# Refining a minibinder against YtrE

Our target is the ABC transporter ATP-binding protein YtrE, from Pseudomonadota.

Here is its sequence: MHLAGQDIFALNEDDRAALRAHKVGFVFQSFQLLGNLTALENVMLPLELAGRKDSRKAATDMLARVGLTTRLNHYPRVLSGGEQQRVALARAFVVQPAVLLADEPTGSLDFATGETIMELMFDLNRELGTTLVLVTHDRGIAARCVHRITIEAGRVVDS

And here is our starting minibinder: DYRREFEEAADLFAEALEEGDESEAARYLERILSYRFRGYVSPKALKKMAESLVKLIRKYKGGNFSIVIDR

Computed backbone of the complex, before any changes:
């Protein structure tokens, strides 16, 4: 058995097609990029783990969609926080997950950069139809979502 | 490894969601959310949140939802 772009024996079985939609995407406040992989490689990785055949093209296209065409071969250490979060969004969306969970996605960004990232995230939600679940302490950010679940003092409150 | 268990739960959640198995989807989503909310949200509230989210996600395909943590 191999991972990261190698032939996985189980993927030659009949039931792999039924698993396409089971992926969940994640976006974190601290980005969680692999520092030893380029932007392009970070976005390619989930596609390769899923056995996708054209991961380089798909990752390149997604990175272009998030405005990073000139950063494909850069490592996270030389990217700004906003650029790193764009890579994380590209990585999360590129597998076309059923659900994307974004945990405080702008918590490490200045206000202006955070606004740009939120706009991009909602644009991708609309364009790709990926269900988005956003966790935040910021009521202004939360109000941008159609449905809200509020936690007060460790309890879910009635909507 | 925390990360590996987290990713396994995510794969199982996505599979259960596609199959329309709401109770399994809620179980795996609860596990995923527990990594974020353990010690912050009671086990009962976490289960209720996961169950509510699964129903909303299925009802509003491609929608957007916020979990607001209010102090």
């Amino acid at each position: 058995m191999h991972l990261a772009g190698q032939d996985i024996f189980a993927l030659n079985e009949d039931d792999r097609a039924a698993l396409r939609a089971h992926k969940v995407g994640f976006v974190f406040q601290s980005f969680q990029l692999l520092g030893n992989l380029t932007a392009l490689e970070n976005v390619m990785l989930p596609l390769e783990l899923a056995g996708r055949k054209d991961s380089r093209k798909a990752a390149t296209d997604m990175l272009a969609r998030v405005g990073l065409t000139t950063r494909l071969n850069h490592y996270p250490r030389v990217l700004s926080g906003g650029e790193q979060q764009r890579v994380a969004l590209a990585r999360a969306f590129v597998v076309q997950p059923a659900v994307l969970l974004a945990d405080e996605p702008t918590g490490s960004l200045d206000f202006a950069t955070g606004e740009t990232i939120m706009e991009l995230m909602f644009d991708l939600n609309r364009e790709l139809g990926t269900t988005l679940v956003l966790v935040t302490h910021d009521r202004g950010i939360a109000a941008r979502c159609v449905h809200r679940i509020t936690i007060e003092a460790g309890r879910v409150v009635d909507s | 490894d925390y990360r590996r268990e987290f990713e396994e739960a995510a794969d199982l959640f996505a599979e259960a969601l596609e199959e329309g198995d709401e109770s399994e989807a809620a179980r795996y989503l609860e596990r995923i959310l527990s990594y974020r909310f353990r010690g912050y949200v009671s086990p009962k509230a976490l289960k209720k949140m996961a169950e509510s989210l699964v129903k909303l996600i299925r009802k509003y395909k491609g929608g957007n939802f916020s979990i607001v943590i209010d102090r």

Every structure and binding effect I describe is computed, not measured.

## Trial 1

We begin with Glu18Leu + Lys61Arg on the binder. Glu18, in helix 1, has no steady partner, and loop residue Lys61 grazes target Thr131. Predicted binding deteriorates, so the starting design remains our baseline, the best so far. Leu18 meets target His22 while Arg61 still only grazes, and neither explains the drop.

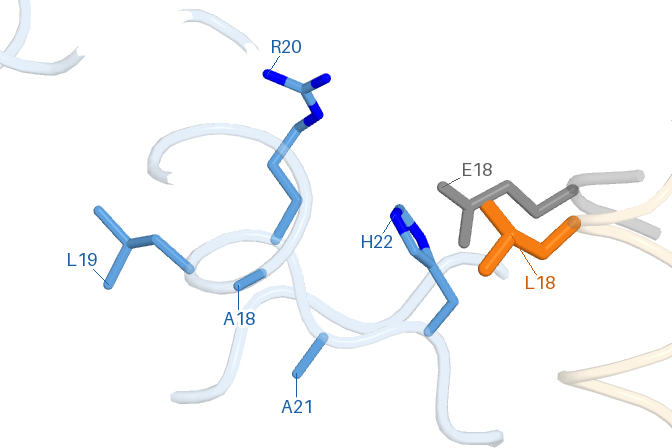
Glu18Leu near target His22, with the old side chain gray, the new one orange and target residues blue. In every panel, a dashed line is a polar contact in that particular model; a bond that most other predictions lack is treated as absent in the text.

## Trial 2

Next we evaluate Glu18Gly + Ala45Ile + Lys61Leu, bringing in helix 3, where Ala45 brushes target Gly154, Arg155 and Val156. This binder is predicted to bind far more weakly than the baseline. It cannot be placed reliably, so we can only speculate that glycine loosens helix 1 or isoleucine crowds the target loop.

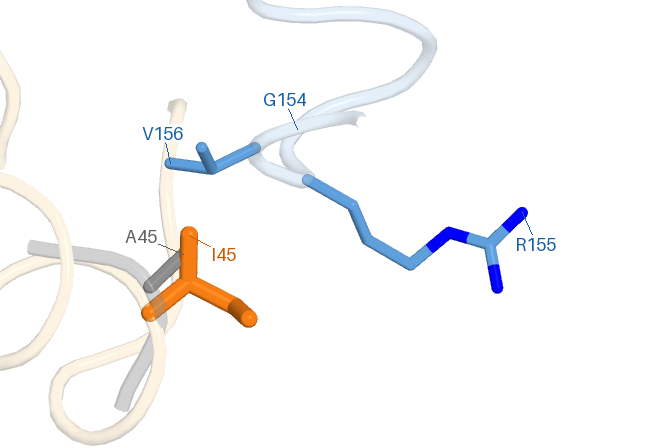
Ala45Ile, laid onto the earlier pose, beside target Gly154, Arg155 and Val156.

## Trial 3

Now take Val41Ala + Ile69Gln. Loop residue Val41 rests on target Ile151, and Ile69, in the binder's strand, pairs backbones with target Thr136. With these swaps in place, the binder roughly matches the baseline in predicted binding, and we keep neither. Ala41 scarcely reaches the target, but Gln69 preserves the pairing and binder Arg71 finds target His137, perhaps compensating.

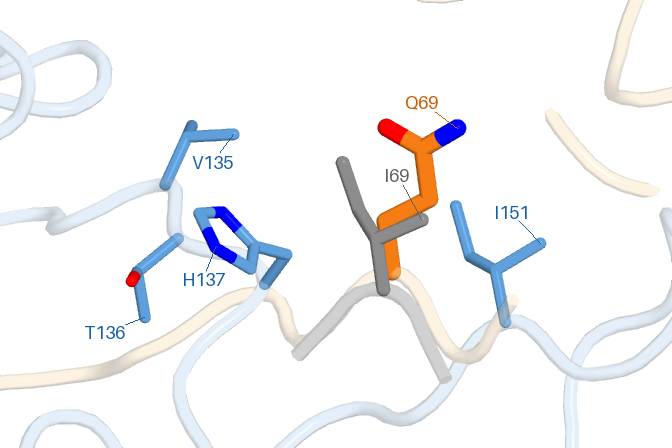
Ile69Gln among target Val135, Thr136, His137 and Ile151.

## Trial 4

Our next entry is Ala45Glu + Val68Ala. Ala45 skims the loop around target Arg155, while strand residue Val68 contacts target Ala142 and Arg148. The computed verdict is an improved binder, and our new baseline.

Glu45 lies against target Arg155 and hydrogen-bonds to the backbone of target Val156. Ala68 gives up Ala142 but keeps its strand pairing. A longer, acidic side chain plausibly suits that arginine-bearing loop, though we cannot separate the swaps.

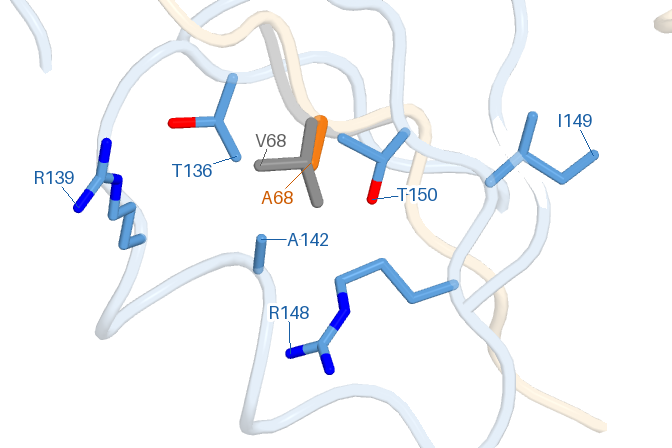
Val68Ala beside target Ala142, Arg148 and Ile149.

## Trial 5

Consider Glu18Asp + Gly62Asp + Asp70Glu. In this baseline, Glu18 forms a salt bridge with target Lys23, and Asp70, just past the strand, forms one with target Arg139. Gly62's loop backbone bonds to target Asn125 and Thr131. Relative to the baseline, these swaps make a poorer predicted binder.

Asp18 turns to target His22, Asp62 adds target Gly129, and Glu70 lies against target Thr150 and Glu152. Both salt bridges disappear, suggesting that reach matters as well as charge.

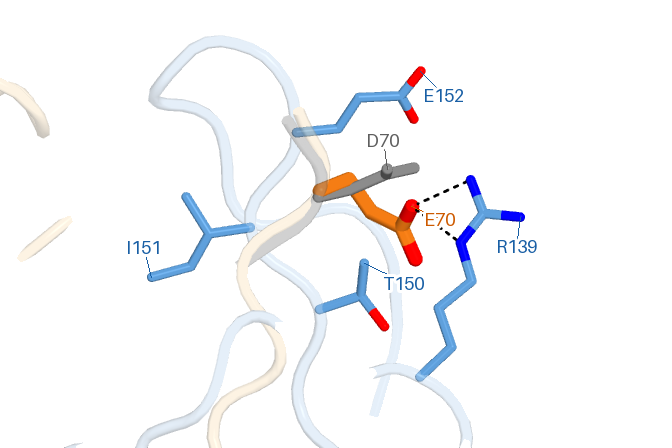
Asp70Glu with target Arg139, Thr150 and Glu152.

## Trial 6

Ser42Thr + Tyr60Ser changes two loops. Ser42 just reaches target Gly154, and Tyr60 leans on target His147. Basically, the pair pushes predicted binding sharply downward. Thr42 behaves much as before, but Ser60 hardly meets the histidine, making the lost ring our likelier suspect.

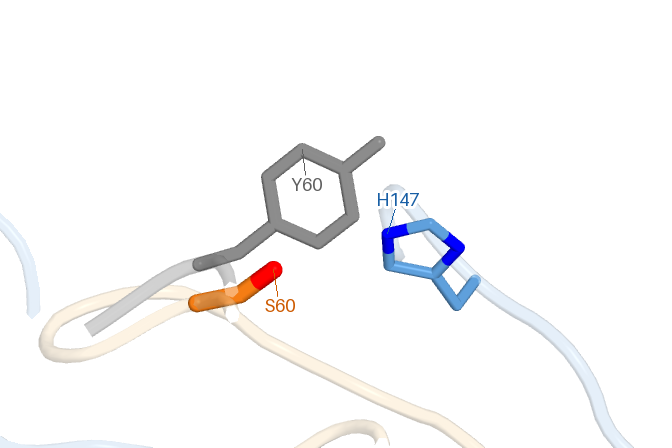
Tyr60Ser next to target His147.

## Trial 7

Now for Asp1Glu + Leu17Ile + Tyr60Arg. Terminal Asp1 sits against like-charged target Asp14, Leu17 in helix 1 grazes target Val99, and Tyr60 contacts target His147. Modelled binding deteriorates severely versus the baseline. No trustworthy pose emerges, so contacts cannot tell us why.

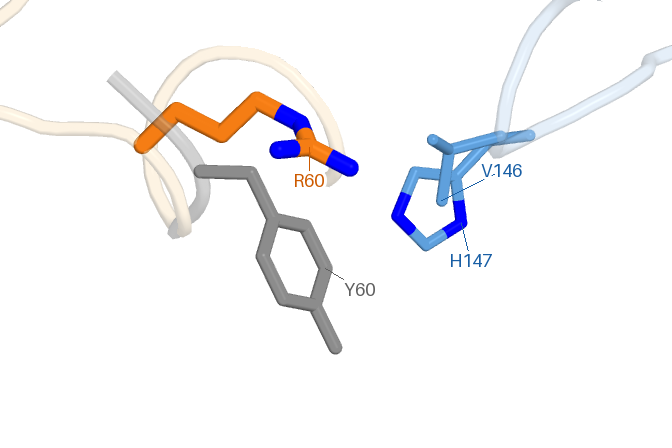
Tyr60Arg, superimposed on the earlier pose, near target Val146 and His147.

## Trial 8

We next evaluate Ala14Leu + Val41Thr + Glu45Val. Ala14, in helix 1, touches target Lys23, Val41 covers target Ile151 and Gly154, and Glu45 holds target Arg155 and Val156. This binder is expected to bind much more weakly than the baseline.

The pose shifts, leaving all three new residues without steady partners. Extra bulk at 14, polarity at 41 or the lost hydrogen bond at 45 could each contribute.

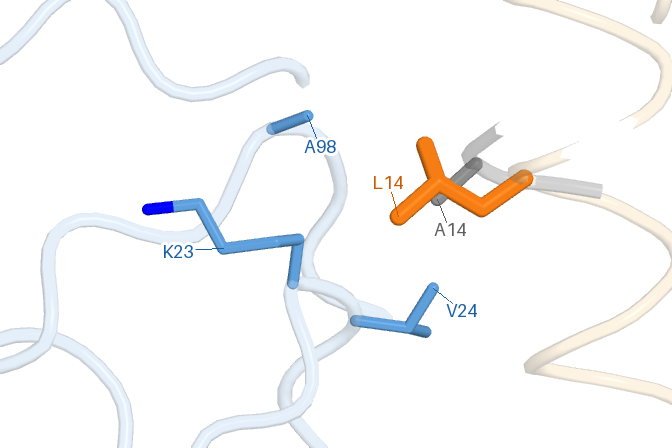
Ala14Leu near target Lys23, Val24 and Ala98.

## Trial 9

Here is Arg3Tyr + Asn64Gly + Ser66Ala. Arg3, in helix 1, brushes target Asp14 and Ala18. On the strand, Asn64 nestles among target Phe122, Leu132 and Cys145 and hydrogen-bonds to target Asn125, while Ser66 bonds to target Ala142's backbone. With these swaps in place, the binder is predicted to underperform the baseline badly.

Tyr3 merely grazes target Gln32, Gly64 retains only a backbone link, and Ala66 stays paired but loses its hydroxyl bond. I infer that backbone pairing needs side-chain support.

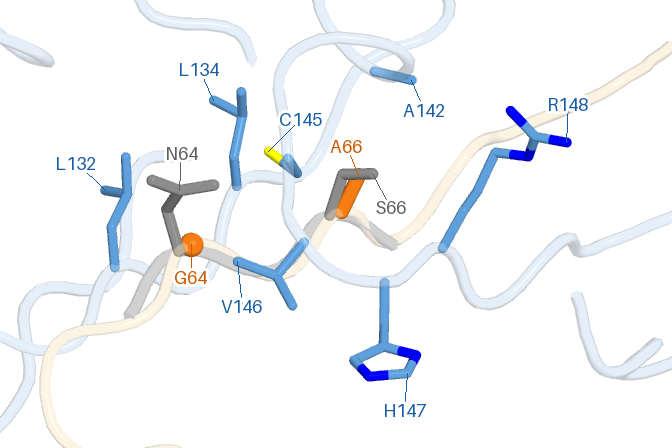
Asn64Gly + Ser66Ala facing target Leu132, Ala142 and Cys145.

## Trial 10

The next entry is Tyr60His + Asn64Val. Recall that Tyr60 meets target His147, and Asn64 both packs and hydrogen-bonds near target Asn125. The computed verdict is an impaired binder.

His60 keeps its partner and adds a hydrogen bond. Val64 preserves the packing but cannot make asparagine's side-chain bonds to target Asn125 and Val146. Filling that space is probably not enough.

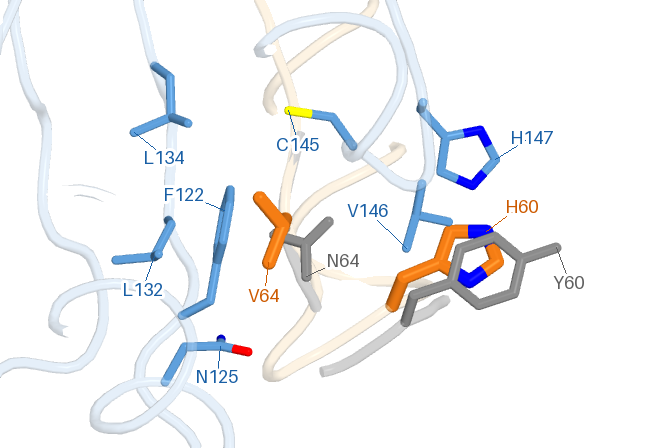
Tyr60His + Asn64Val around target Phe122, Asn125, Val146 and His147.

## Trial 11

What about Arg3Glu + Tyr40Ile + Ala68Gly? Arg3 skims target Asp14, loop residue Tyr40 rests on target Ile151 and Gly154, and Ala68 touches target Arg148. Relative to the baseline, this makes a far poorer predicted binder.

Glu3 has no steady partner, Ile40 only brushes Gly154, and Gly68 keeps just its backbone bonds. Lost packing and a floppier strand are plausible causes.

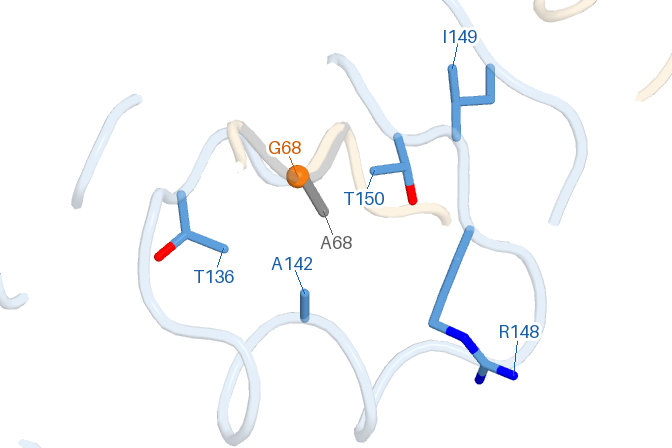
Ala68Gly beside target Ala142, Arg148 and Ile149.

## Trial 12

Turn to Phe6Ile + Glu7Tyr + Val41Ile. In helix 1, Phe6 contacts target Phe26, and Glu7 target Ala17 and Ala21. Val41 sits on target Ile151 and Gly154. Basically, these swaps push predicted binding upward, and all three join the baseline.

Both isoleucines retain their partners, while Tyr7 extends to target Ala18, Phe26 and Phe28. A ring probably suits this nonpolar patch better than a carboxylate, although its contribution is not isolated.

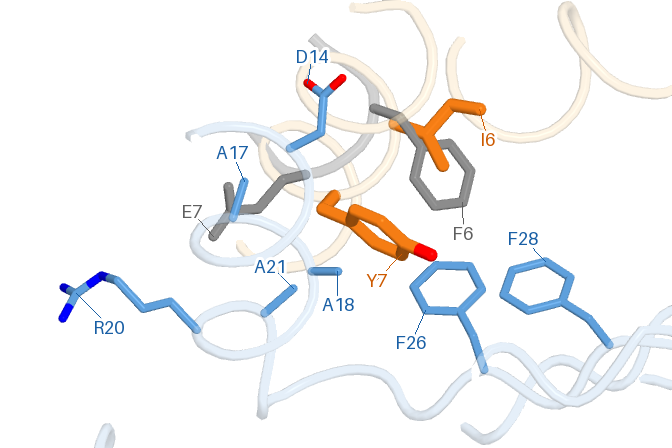
Phe6Ile + Glu7Tyr with target Ala17, Ala18, Ala21, Phe26 and Phe28.

## Trial 13

Tyr7Asp + Glu45Ala revisits Tyr7, on that nonpolar patch, and Glu45, at target Arg155 and Val156. Predicted binding deteriorates steeply versus the baseline. Asp7 makes no lasting contact, and Ala45 scarcely reaches Val156. That fits our reading of both positions, without telling us which matters more.

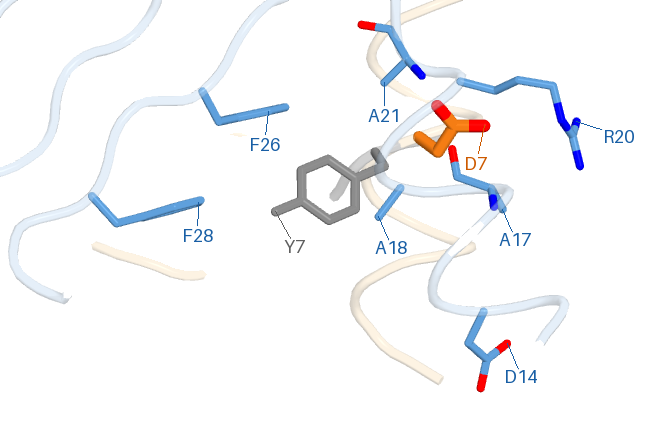
Tyr7Asp near target Ala17, Ala21, Phe26 and Phe28.

## Trial 14

Now we evaluate Phe37Met + Asp70His. Phe37, in helix 2, spans target Val135 and Ile151, and Asp70 pairs its charge with target Arg139. This binder is predicted to bind far more weakly than the baseline.

Met37 keeps only Ile151, and His70 touches Arg139 without the salt bridge. Binder helix 1 also loses contacts with target Lys23. These losses may add up.

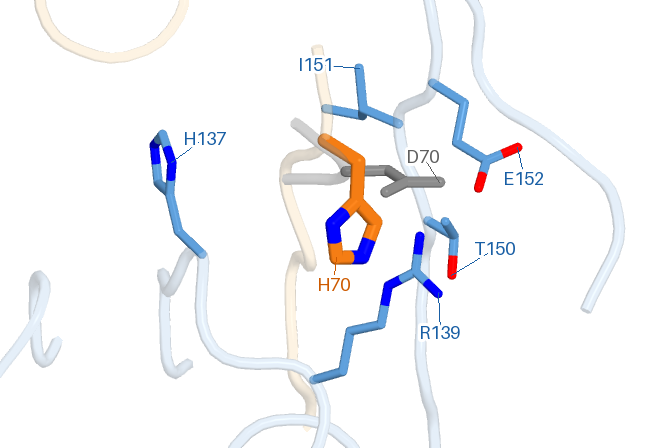
Asp70His among target His137, Arg139 and Glu152.

## Trial 15

Take Phe37Leu + Ile69Tyr + Arg71His. Phe37 touches target Val135 and Ile151, while Ile69 and terminal Arg71 both contact target His137. With these swaps in place, the binder is predicted to outperform the baseline, and replaces it.

His71 keeps its partner. Leu37, like methionine, loses Val135, but Tyr69 now covers target Val135, Thr136, His137 and Ile151 and hydrogen-bonds to target Glu104. Tyrosine may take over phenylalanine's packing while adding a polar anchor, though the gain belongs to the whole set.

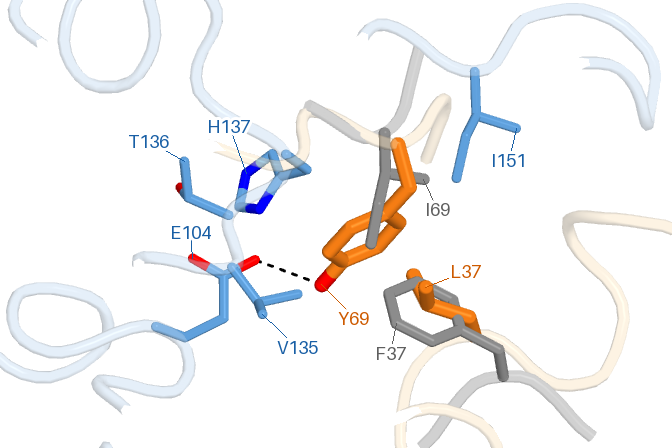
Phe37Leu + Ile69Tyr with target Glu104, Val135, His137 and Ile151.

## Trial 16

Consider Asn64Gly + Ser66Ala + Asp70His. Asn64 engages target Phe122 and Asn125, and Ser66 bonds to target Ala142, while Asp70 now only skims target Ile151 through Ala153. The computed verdict on this entry is an impaired binder, so the baseline stands.

His70 gains a backbone bond to target Ile151, but Gly64 is left with glancing contacts and Ala66 lacks the hydroxyl bond. As in trial 9, stripping the strand's side chains is the likely cost.

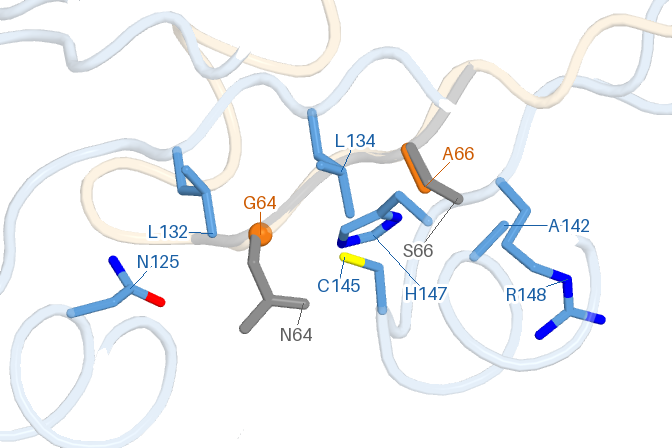
Asn64Gly + Ser66Ala beside target Asn125, Leu132, Ala142 and Cys145.

## The resulting design

Our best design comes from trial 15 and is predicted to bind far better than the start. It carries Phe6Ile + Glu7Tyr + Phe37Leu + Val41Ile + Ala45Glu + Val68Ala + Ile69Tyr + Arg71His.

Here is its sequence: DYRREIYEAADLFAEALEEGDESEAARYLERILSYRLRGYISPKELKKMAESLVKLIRKYKGGNFSIAYDH

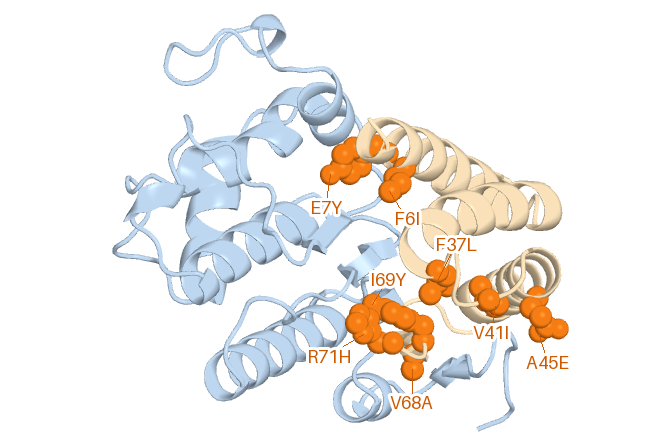
The whole final complex, with the target pale blue, the binder pale orange and changed side chains as orange spheres.

## What YtrE wants from a binder

The predictions favor a binder strand, residues 64 to 69, paired between two target strands. They favor hydrogen-bonding Asn64 and Ser66, nonpolar Phe65 and Ile67, at least a methyl group at 68, and tyrosine at 69 reaching target Glu104.

Around that strand, they favor an aromatic residue at 7 against target Phe26 and Phe28, nonpolar side chains at 37 and 41 over target Ile151, glutamate at 45 beside target Arg155, and tyrosine at 60 on target His147.

They disfavor glycine in the strand, valine at 64, aspartate at 7, bulk at 14, and serine or arginine at 60. Because the swaps always came in groups, treat each preference as an inference.